# Reading a minibinder's interface with an acetyltransferase

The target, a GCN5-related N-acetyltransferase from an unclassified Nocardioides: MDACDGGPRGGYGPRVTTDLTASWPAQSTDELRAGLQGLLRDVVRAGGAVGWLEPPGRADTDSWLDRLTAQQQAGDAGLVVIGDPVAPLAMGTWRRVDRQVHRHVAEIAKVMSHPRARGRGLGRRVTTELLAALPAAGIEIVTLATRGNNHAAMALYTSLGFREYGRIPDGIMVGDDRYDDVRFVLSIE

The starting 63-residue minibinder: MKVHVKELTRKEELAMTEEEGREYFQRLAEQWRHDPDLGVPEDQVEEIAQKMFEDWKEQKKRQ

Computed backbone of the complex, before any changes:
């Protein structure tokens, strides 16, 4: 049952308690474009390393999302969003590796949570949502990359069973600073 | 009561002595225990921090 009891009780505050609901948008709606641009911008402004050195504008995030959406429609990618797509609390992606001999391999990338959602374990939640979705796409091997000084992310991935399989010393440049490009792998099964 | 551990560049990490590295990874473990945003299970924190310390020692030997 059910549903319904209908009567409103208490407030009509903005956004009710769908904050931790995971969804898998497959269309680049205006709502999603705005929500993801805001998330990426706020994460980059807070110092997050999500592939952008400066907070991205809409043209950049729309271009990126359009490429991802095309891959999703081919069955070769996925985007998970935690919270309302208008103002997401977290996101993550997976993408199948592009070659015929690698169709069982995917990369997880762009795992992040909004600064206002700290303390809720959303990095782990996003990663586990992605891992749970991958077998249905025929994925057996999952990889990801992280900066060698991001010990928090490496600890999270290790706790999920990932292991480091490669490291490019100084492979990431941010201004005058260098960091290792560290690669992790997990076999699903 | 937050424990904050400074992000270091590769150059800064490799410049630590072994004792400094041990302390650094112990401080990371303490940070993880108090940061539910990270999502590392508490019963794995020590093991993971120790593994990272050992991996760092191995990387330092190759310098």
């Amino acid at each position: 049952m059910d549903a319904c009891d209908g009567g409103p009780r208490g407030g009509y505050g903005p956004r009710v308690t769908t904050d931790l609901t995971a969804s898998w948008p497959a269309q680049s709606t205006d709502e999603l474009r705005a929500g993801l641009q805001g998330l990426l911008r706020d994460v980059v402004r807070a110092g997050g390393a999500v592939g952008w050195l400066e907070p991205p504008g809409r043209a950049d995030t729309d271009s990126w999302l359009d490429r991802l959406t095309a891959q999703q429609q081919a069955g070769d990618a996925g985007l998970v969003v935690i919270g309302d797509p208008v103002a997401p609390l977290a996101m993550g992606t997976w993408r199948r590796v592009d070659r015929q001999v690698h169709r069982h391999v995917a990369e997880i990338a762009k795992v992040m949570s909004h600064p206002r959602a700290r303390g809720r374990g959303l990095g782990r939640r996003v990663t586990t949502e992605l891992l749970a979705a991958l077998p249905a796409a025929g994925i057996e091997i999952v990889t990801l990359a992280t900066r060698g000084n991001n010990h928090a992310a490496m600890a999270l991935y290790t706790s999920l069973g990932f292991r480091e399989y490669g490291r490019i010393p100084d492979g990431i440049m941010v201004g005058d600073d260098r960091y290792d490009d560290v690669r992790f792998v997990l076999s699903i099964e | 009561m937050k424990v904050h551990v400074k992000e270091l560049t590769r150059k800064e990490e490799l410049a630590m002595t072994e004792e400094e590295g041990r302390e650094y990874f112990q401080r990371l473990a303490e940070q993880w225990r108090h940061d539910p945003d990270l999502g590392v299970p508490e019963d794995q924190v020590e093991e993971i921090a120790q593994k990272m310390f050992e991996d760092w020692k191995e990387q330092k030997k190759r310098q």

The site includes a target helix bearing H151, A152, A155, L156, T158 and S159, and a loop, A117 to G121, that leads into another helix bearing R124. Nearby, strands and loops present N149, R167, D170 and D177 to D180.

All structures and binding effects here are computed, so however plausible, they remain predictions. Each round tests substitutions on the incumbent, the best design so far.

## Round 1: L38→E + P41→A

What follows from changing two residues in the loop between binder helices 2 and 3?

Prediction: The pair is damaging, and the starting design remains the incumbent. Binder L38 lay against target A152, and P41 against R124. The variant cannot be placed reliably on the target. A charge in a nonpolar contact or a more flexible loop could be responsible.

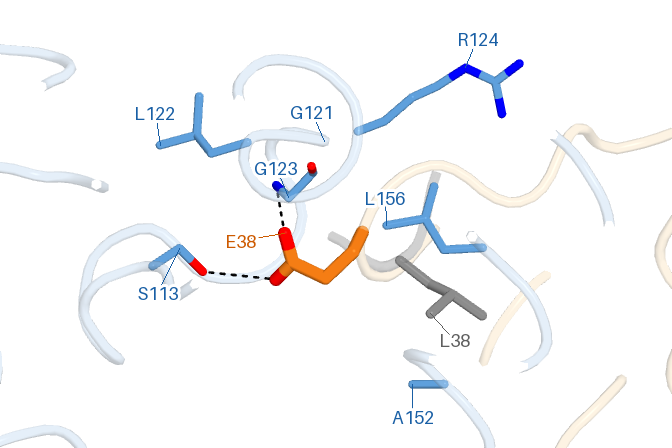
L38→E near target A152, L156 and R124, with the old side chain gray, the new one orange and target residues blue. Throughout, dashed lines are the polar contacts of just the one model drawn; the description keeps to bonds found in a majority of the models.

## Round 2: E13→F + F25→Q

Can binder helix 1 gain an aromatic ring while helix 2 gives one up?

Prediction: This exchange is damaging and is dropped. Binder E13 hydrogen-bonded to target H151, while F25 rested against it. With both neighbors of that histidine altered, no dependable binding arrangement emerges, and this round cannot separate their effects.

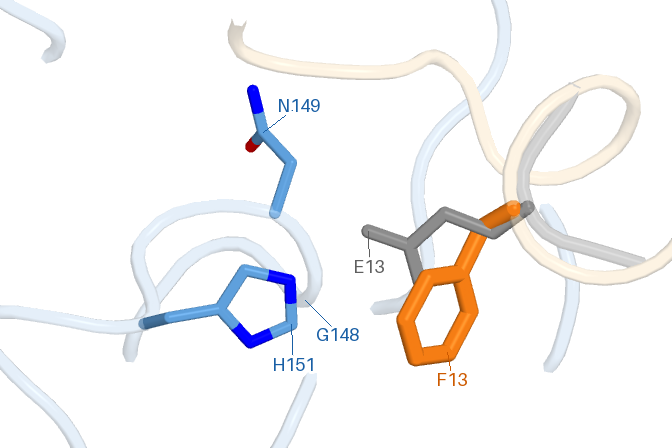
E13→F beside target G148, N149 and H151.

## Round 3: V40→I

Does one more carbon in the binder loop matter?

Prediction: It is advantageous, and this design becomes the incumbent. Valine touched only target A155, whereas isoleucine also reaches L156 and S159, probably filling the space along the helix better. Binder W32 gains contact with target A152, and binder D37 and L38 gain hydrogen bonds to target R120 and R124, respectively.

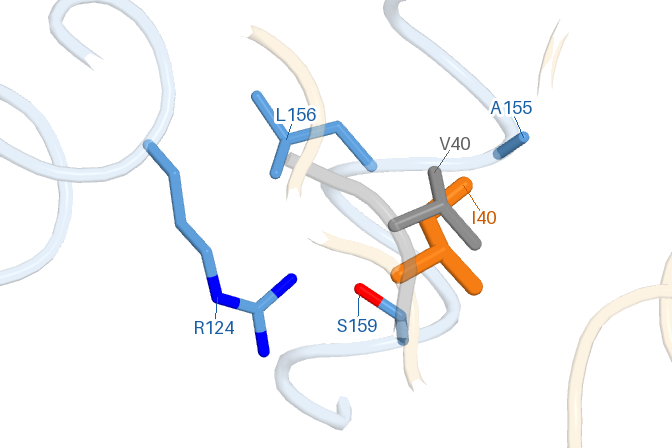
V40→I among target R124, A155, L156 and S159.

## Round 4: M1→L

What does leucine do at the binder's N-terminus?

Prediction: The substitution is tolerated, without displacing the incumbent. Neither side chain makes lasting contact with the target, which likely explains the indifference.

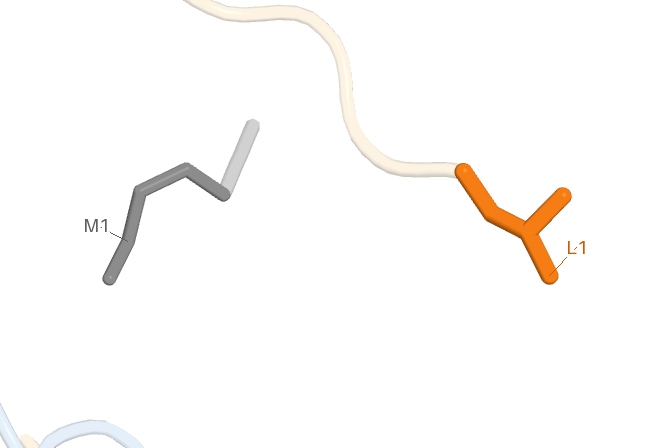
M1→L with the old binder overlaid on the new pose and no target residue close enough to draw.

## Round 5: P36→T + I48→N

How do polar side chains fare in the binder's loop and helix 3?

Prediction: Together they are severely damaging and are discarded. Binder P36 touched target G119, and I48 lay across A155, T158 and S159. Afterwards, no reliable pose is found. Asparagine is probably a poor replacement for that hydrophobic cover, although the proline change may contribute.

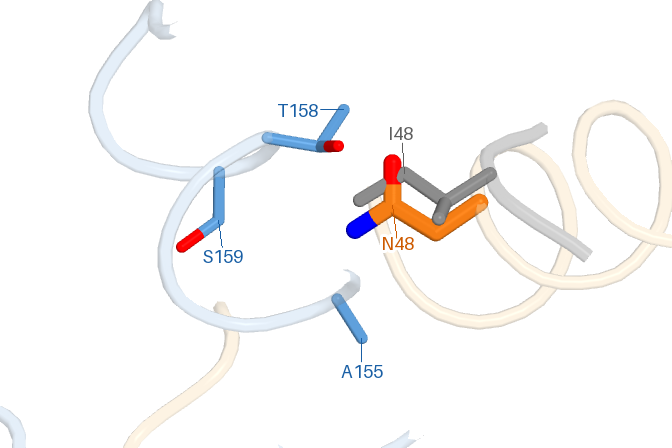
I48→N facing target A155, T158 and S159.

## Round 6: D37→H

Can histidine stand in for the binder loop's aspartate?

Prediction: The swap is damaging, so D37 stays. Aspartate hydrogen-bonded to the backbone of target G119, R120 and G121. Histidine keeps only the G119 side-chain bond, though its own backbone bonds to R120 and G121. Binder P36 and L38 also lose their target contacts. A compact carboxylate seems better suited to this run of backbone NH groups.

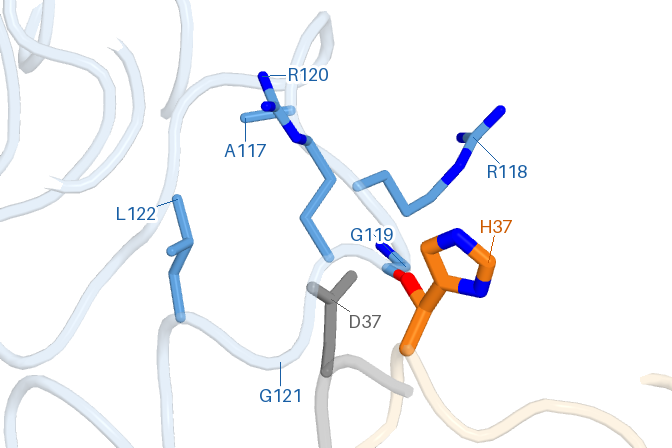
D37→H against the target stretch from A117 to L122.

## Round 7: W32→Y

What happens with a smaller aromatic residue on binder helix 2?

Prediction: Tyrosine is damaging, and the incumbent keeps W32. Both residues contact target H151, A152 and A155, and tyrosine even adds a hydrogen bond to the A152 backbone. The contacts alone do not explain the setback, though tryptophan's broader ring may cover the patch better.

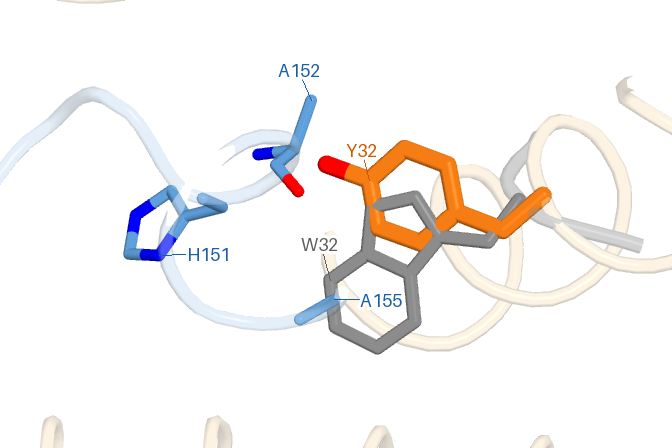
W32→Y over target H151, A152 and A155.

## Round 8: I40→V + M52→F

How does a return to valine combine with phenylalanine on binder helix 3?

Prediction: The combination is tolerated but brings no gain, so it is not kept. V40 gives up target L156 and S159, and binder L38 loses its hydrogen bond to R124. F52 adds target H151 to methionine's contacts with M154 and A155. Given round 3, the ring may be offsetting the shorter valine.

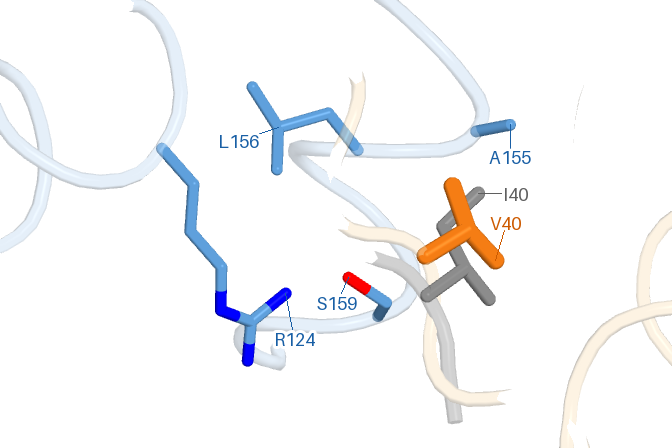
I40→V near target R124, A155, L156 and S159.

## Round 9: P36→A

Does the binder loop need this proline?

Prediction: Alanine is tolerated, and the incumbent stands. It touches target G119 just as proline did, so the ring appears dispensable. This points toward I48→N as the problem in round 5, although threonine is never tested alone.

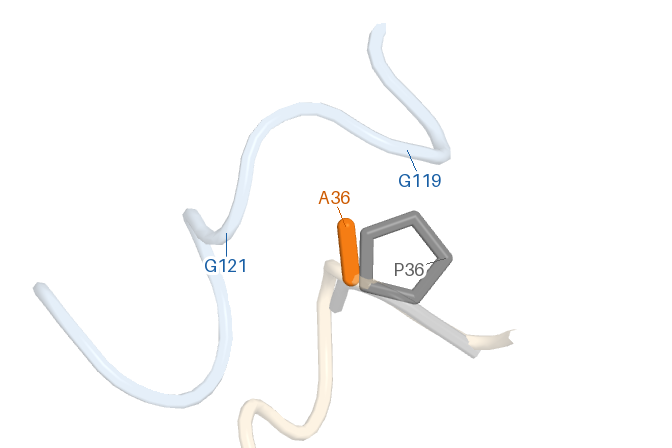
P36→A beside target G119 and G121.

## Round 10: E13→F + Y24→F

What comes of placing phenylalanines on both binder helices 1 and 2?

Prediction: The pair is neutral and is not adopted. F13 replaces a hydrogen bond to target H151 with packing against it. F24 touches H151 as tyrosine did, while binder F25 loses that contact. Position 13 can apparently accept a ring, which casts suspicion on F25→Q in round 2, though the backgrounds differ.

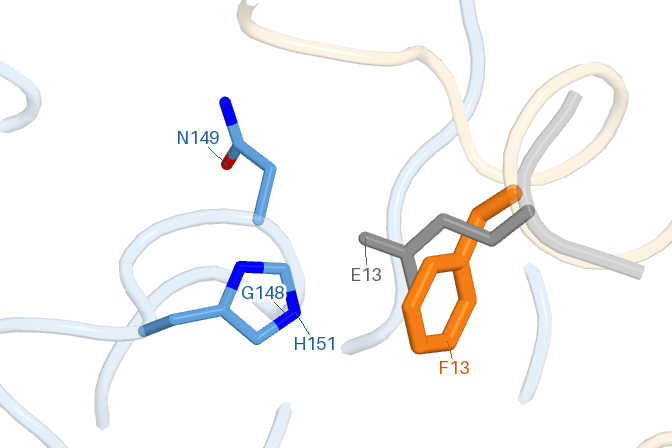
E13→F next to target H151, N149 and G148.

## Round 11: R10→K

Does it matter which positive residue binder helix 1 carries?

Prediction: Lysine is advantageous and enters the incumbent. It preserves the salt bridges to target D170 and D180 but gives up contact with P169 and a backbone hydrogen bond to R178. Binder Q59 shifts from target R167 to a hydrogen bond with D180, and M52 reaches H151. The smaller charged group may fit the acidic pair better, but the contacts leave the cause unclear.

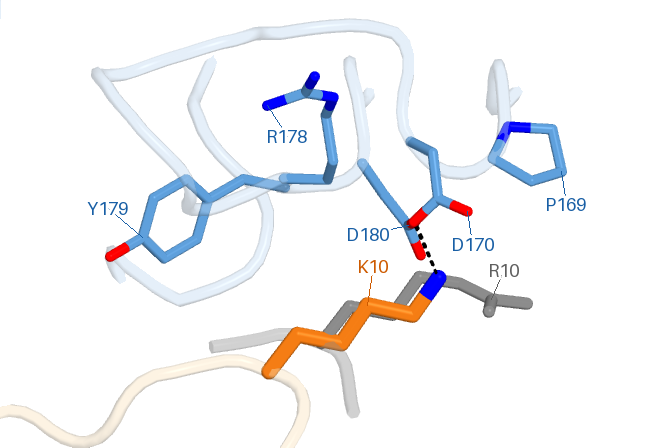
R10→K among target P169, D170, R178, Y179 and D180.

## Round 12: E7→Q + I48→L

What is the effect of two conservative substitutions, in the binder's N-terminal loop and helix 3?

Prediction: They prove damaging, and neither is retained. Q7 still touches target N149 but lacks the charge for glutamate's salt bridge to R147. L48 keeps target A155 and T158 while losing S159. Either loss could account for the result.

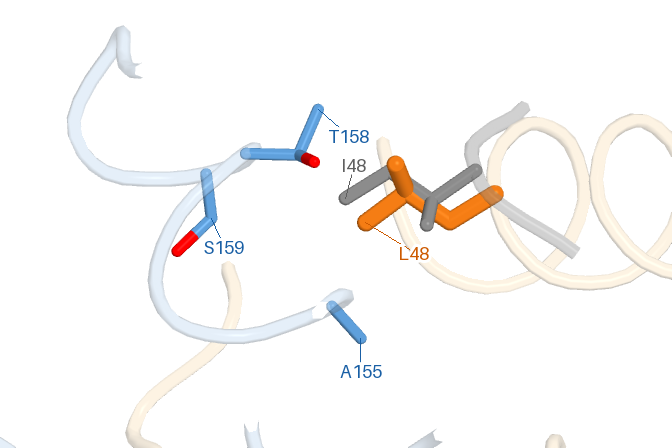
I48→L alongside target A155, T158 and S159.

## Round 13: M52→A + R62→K

How does the design respond to two shorter side chains on binder helix 3?

Prediction: The pair is advantageous, giving a new incumbent. Methionine touched target H151, M154 and A155, yet alanine makes no persistent contact, nor does either residue at position 62. Binder Q59 returns from target D180 to R167. These contacts do not explain the gain, and neither substitution can take sole credit.

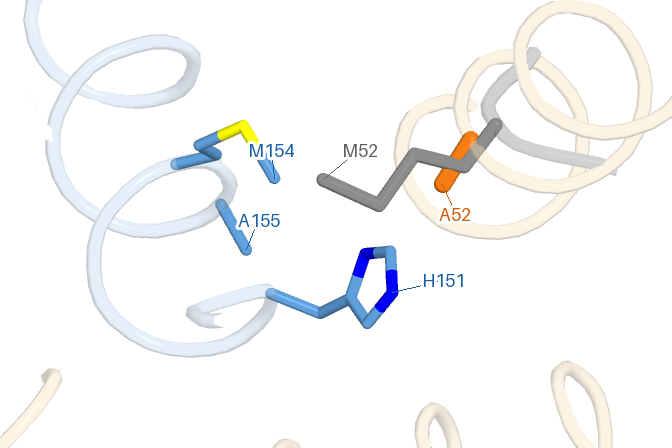
M52→A opposite target H151, M154 and A155.

## Round 14: L8→N + E13→A

What if the binder's N-terminal loop gains an amide and helix 1 an alanine?

Prediction: The result is severely damaging, and the incumbent holds. Binder L8 made a backbone hydrogen bond to target N149, which N8 only grazes. A13 loses glutamate's hold on target H151. Binder E7, T9 and Q59 also lose contacts with target R147, Y179 and R167, respectively, suggesting that this whole side of the interface loosens.

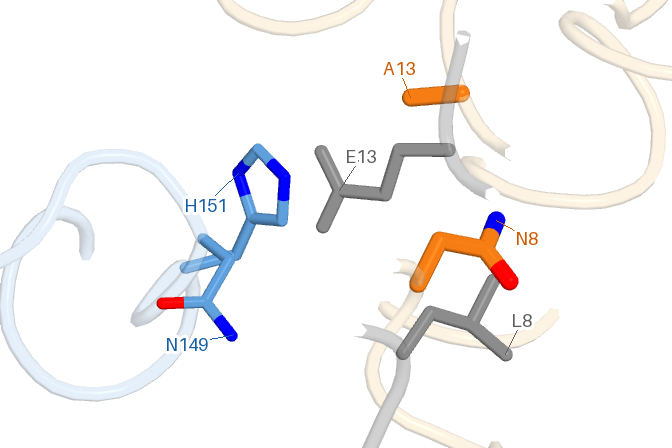
L8→N + E13→A near target N149 and H151.

## Round 15: I40→F + I48→L

Can other hydrophobic residues replace these two binder isoleucines?

Prediction: This pairing is damaging, so both isoleucines stay. F40 still contacts target A155, L156 and S159, and L48 contacts A155, T158 and S159. Binder K51 gains target T158, but D37 loses a backbone hydrogen bond to R124. With the direct partners unchanged, side-chain shape may be the issue. L48 also appeared in round 12, but is never isolated.

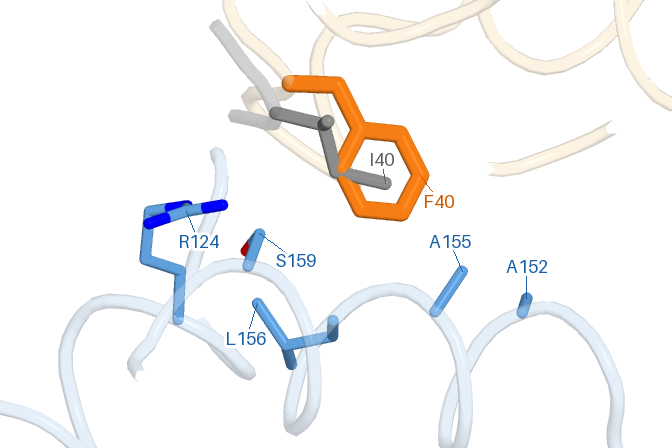
I40→F amid target R124, A152, A155, L156 and S159.

## Round 16: I48→H

How does an imidazole ring fare at this position on binder helix 3?

Prediction: Histidine is severely damaging and is rejected. It keeps target A155 and T158 but loses S159. Binder I40 slips off target L156, and the salt bridge between binder E7 and target R147 disappears, though T9 gains target D177. A flat, polar ring probably cannot fit the helix face as branched, nonpolar isoleucine does.

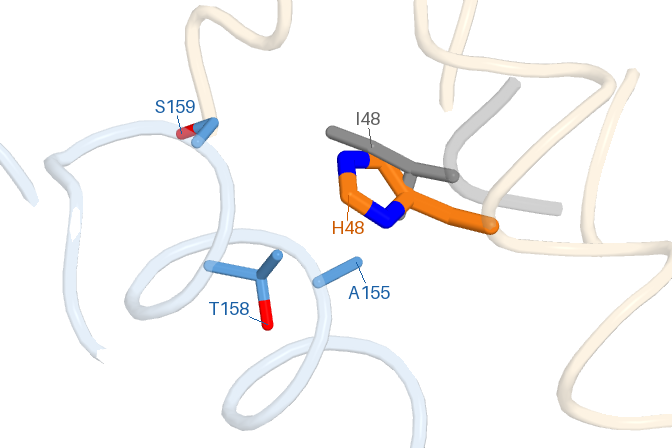
I48→H in front of target A155, T158 and S159.

## Round 17: L28→N

What does asparagine do in place of this leucine on binder helix 2?

Prediction: It is tolerated, leaving the incumbent in place. Leucine rested on target H151, while asparagine scarcely reaches it. This contact seems minor, perhaps because binder E13 and W32 also engage the histidine.

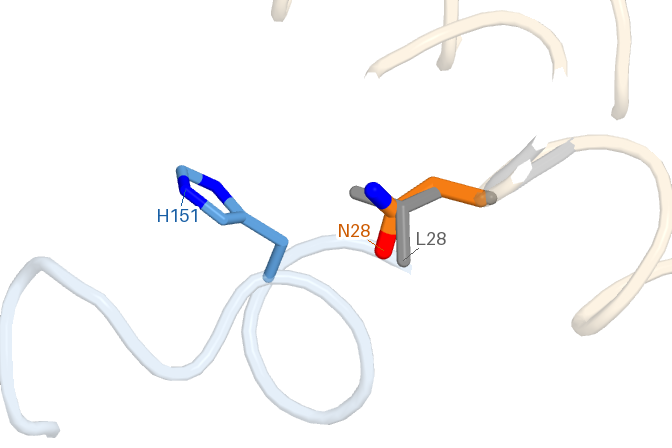
L28→N near target H151.

## Round 18: L38→F + D55→S

What results from adding a ring to the binder loop and removing a charge from helix 3?

Prediction: The two are advantageous together and are kept. F38 maintains contact with target A152 but loses leucine's backbone hydrogen bond to R124. Binder D55 sat near the like-charged target E164, whereas S55 is neutral and just brushes R167. Binder K10 and P41 gain contact with target R178 and R124, respectively, while P36, D37 and I40 each lose a contact. Relieved repulsion or broader nonpolar packing could explain the gain.

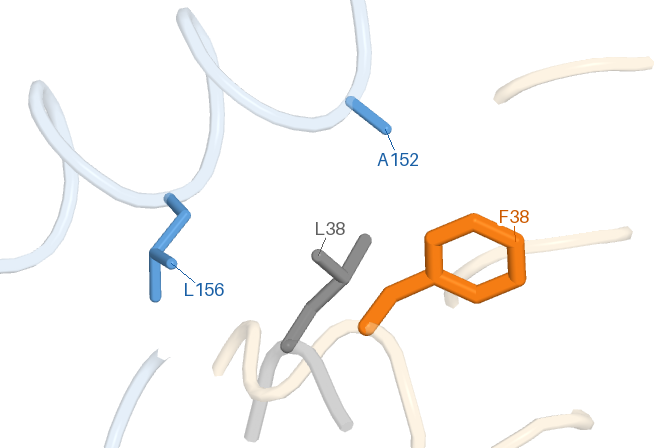
L38→F beside target A152 and L156.

## The resulting design

The best design carries R10→K + L38→F + V40→I + M52→A + D55→S + R62→K. It is predicted to be far better than the start, with a confidently modelled interface.

Its sequence: MKVHVKELTKKEELAMTEEEGREYFQRLAEQWRHDPDFGIPEDQVEEIAQKAFESWKEQKKKQ

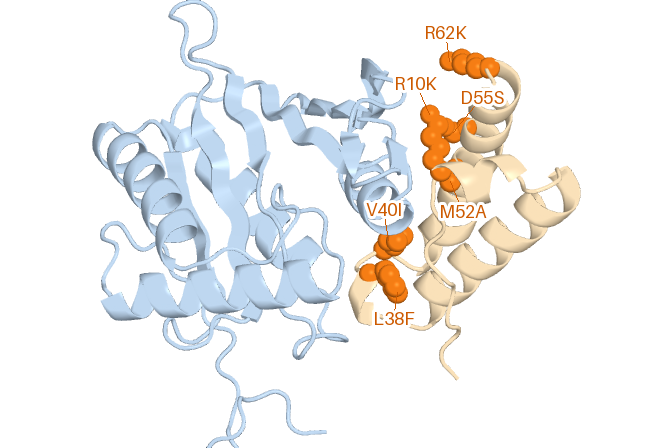
The final complex, with the target pale blue, the binder pale orange and side chains that differ from the start as orange spheres.

## What this target wants

The predictions favor nonpolar cover on the target helix from H151 to S159: tryptophan at binder position 32, isoleucine at 40 and 48, and a hydrophobic residue at 38. Around that core, they favor aspartate at 37 for the backbone of target G119 to G121, and lysine at 10 for D170 and D180.

Evidence from paired substitutions is less certain. It supports keeping binder L8 by target N149, F25 and a glutamate or phenylalanine at 13 by H151, and a neutral residue at 55 near E164. Binder positions 1, 28 and 36 appear permissive, and 52 needs no large side chain.

The predictions argue most strongly against polar residues at binder position 48 and against changing 8 and 13 together to asparagine and alanine. They also disfavor histidine at 37, tyrosine at 32 and, tentatively, a negative charge at 38.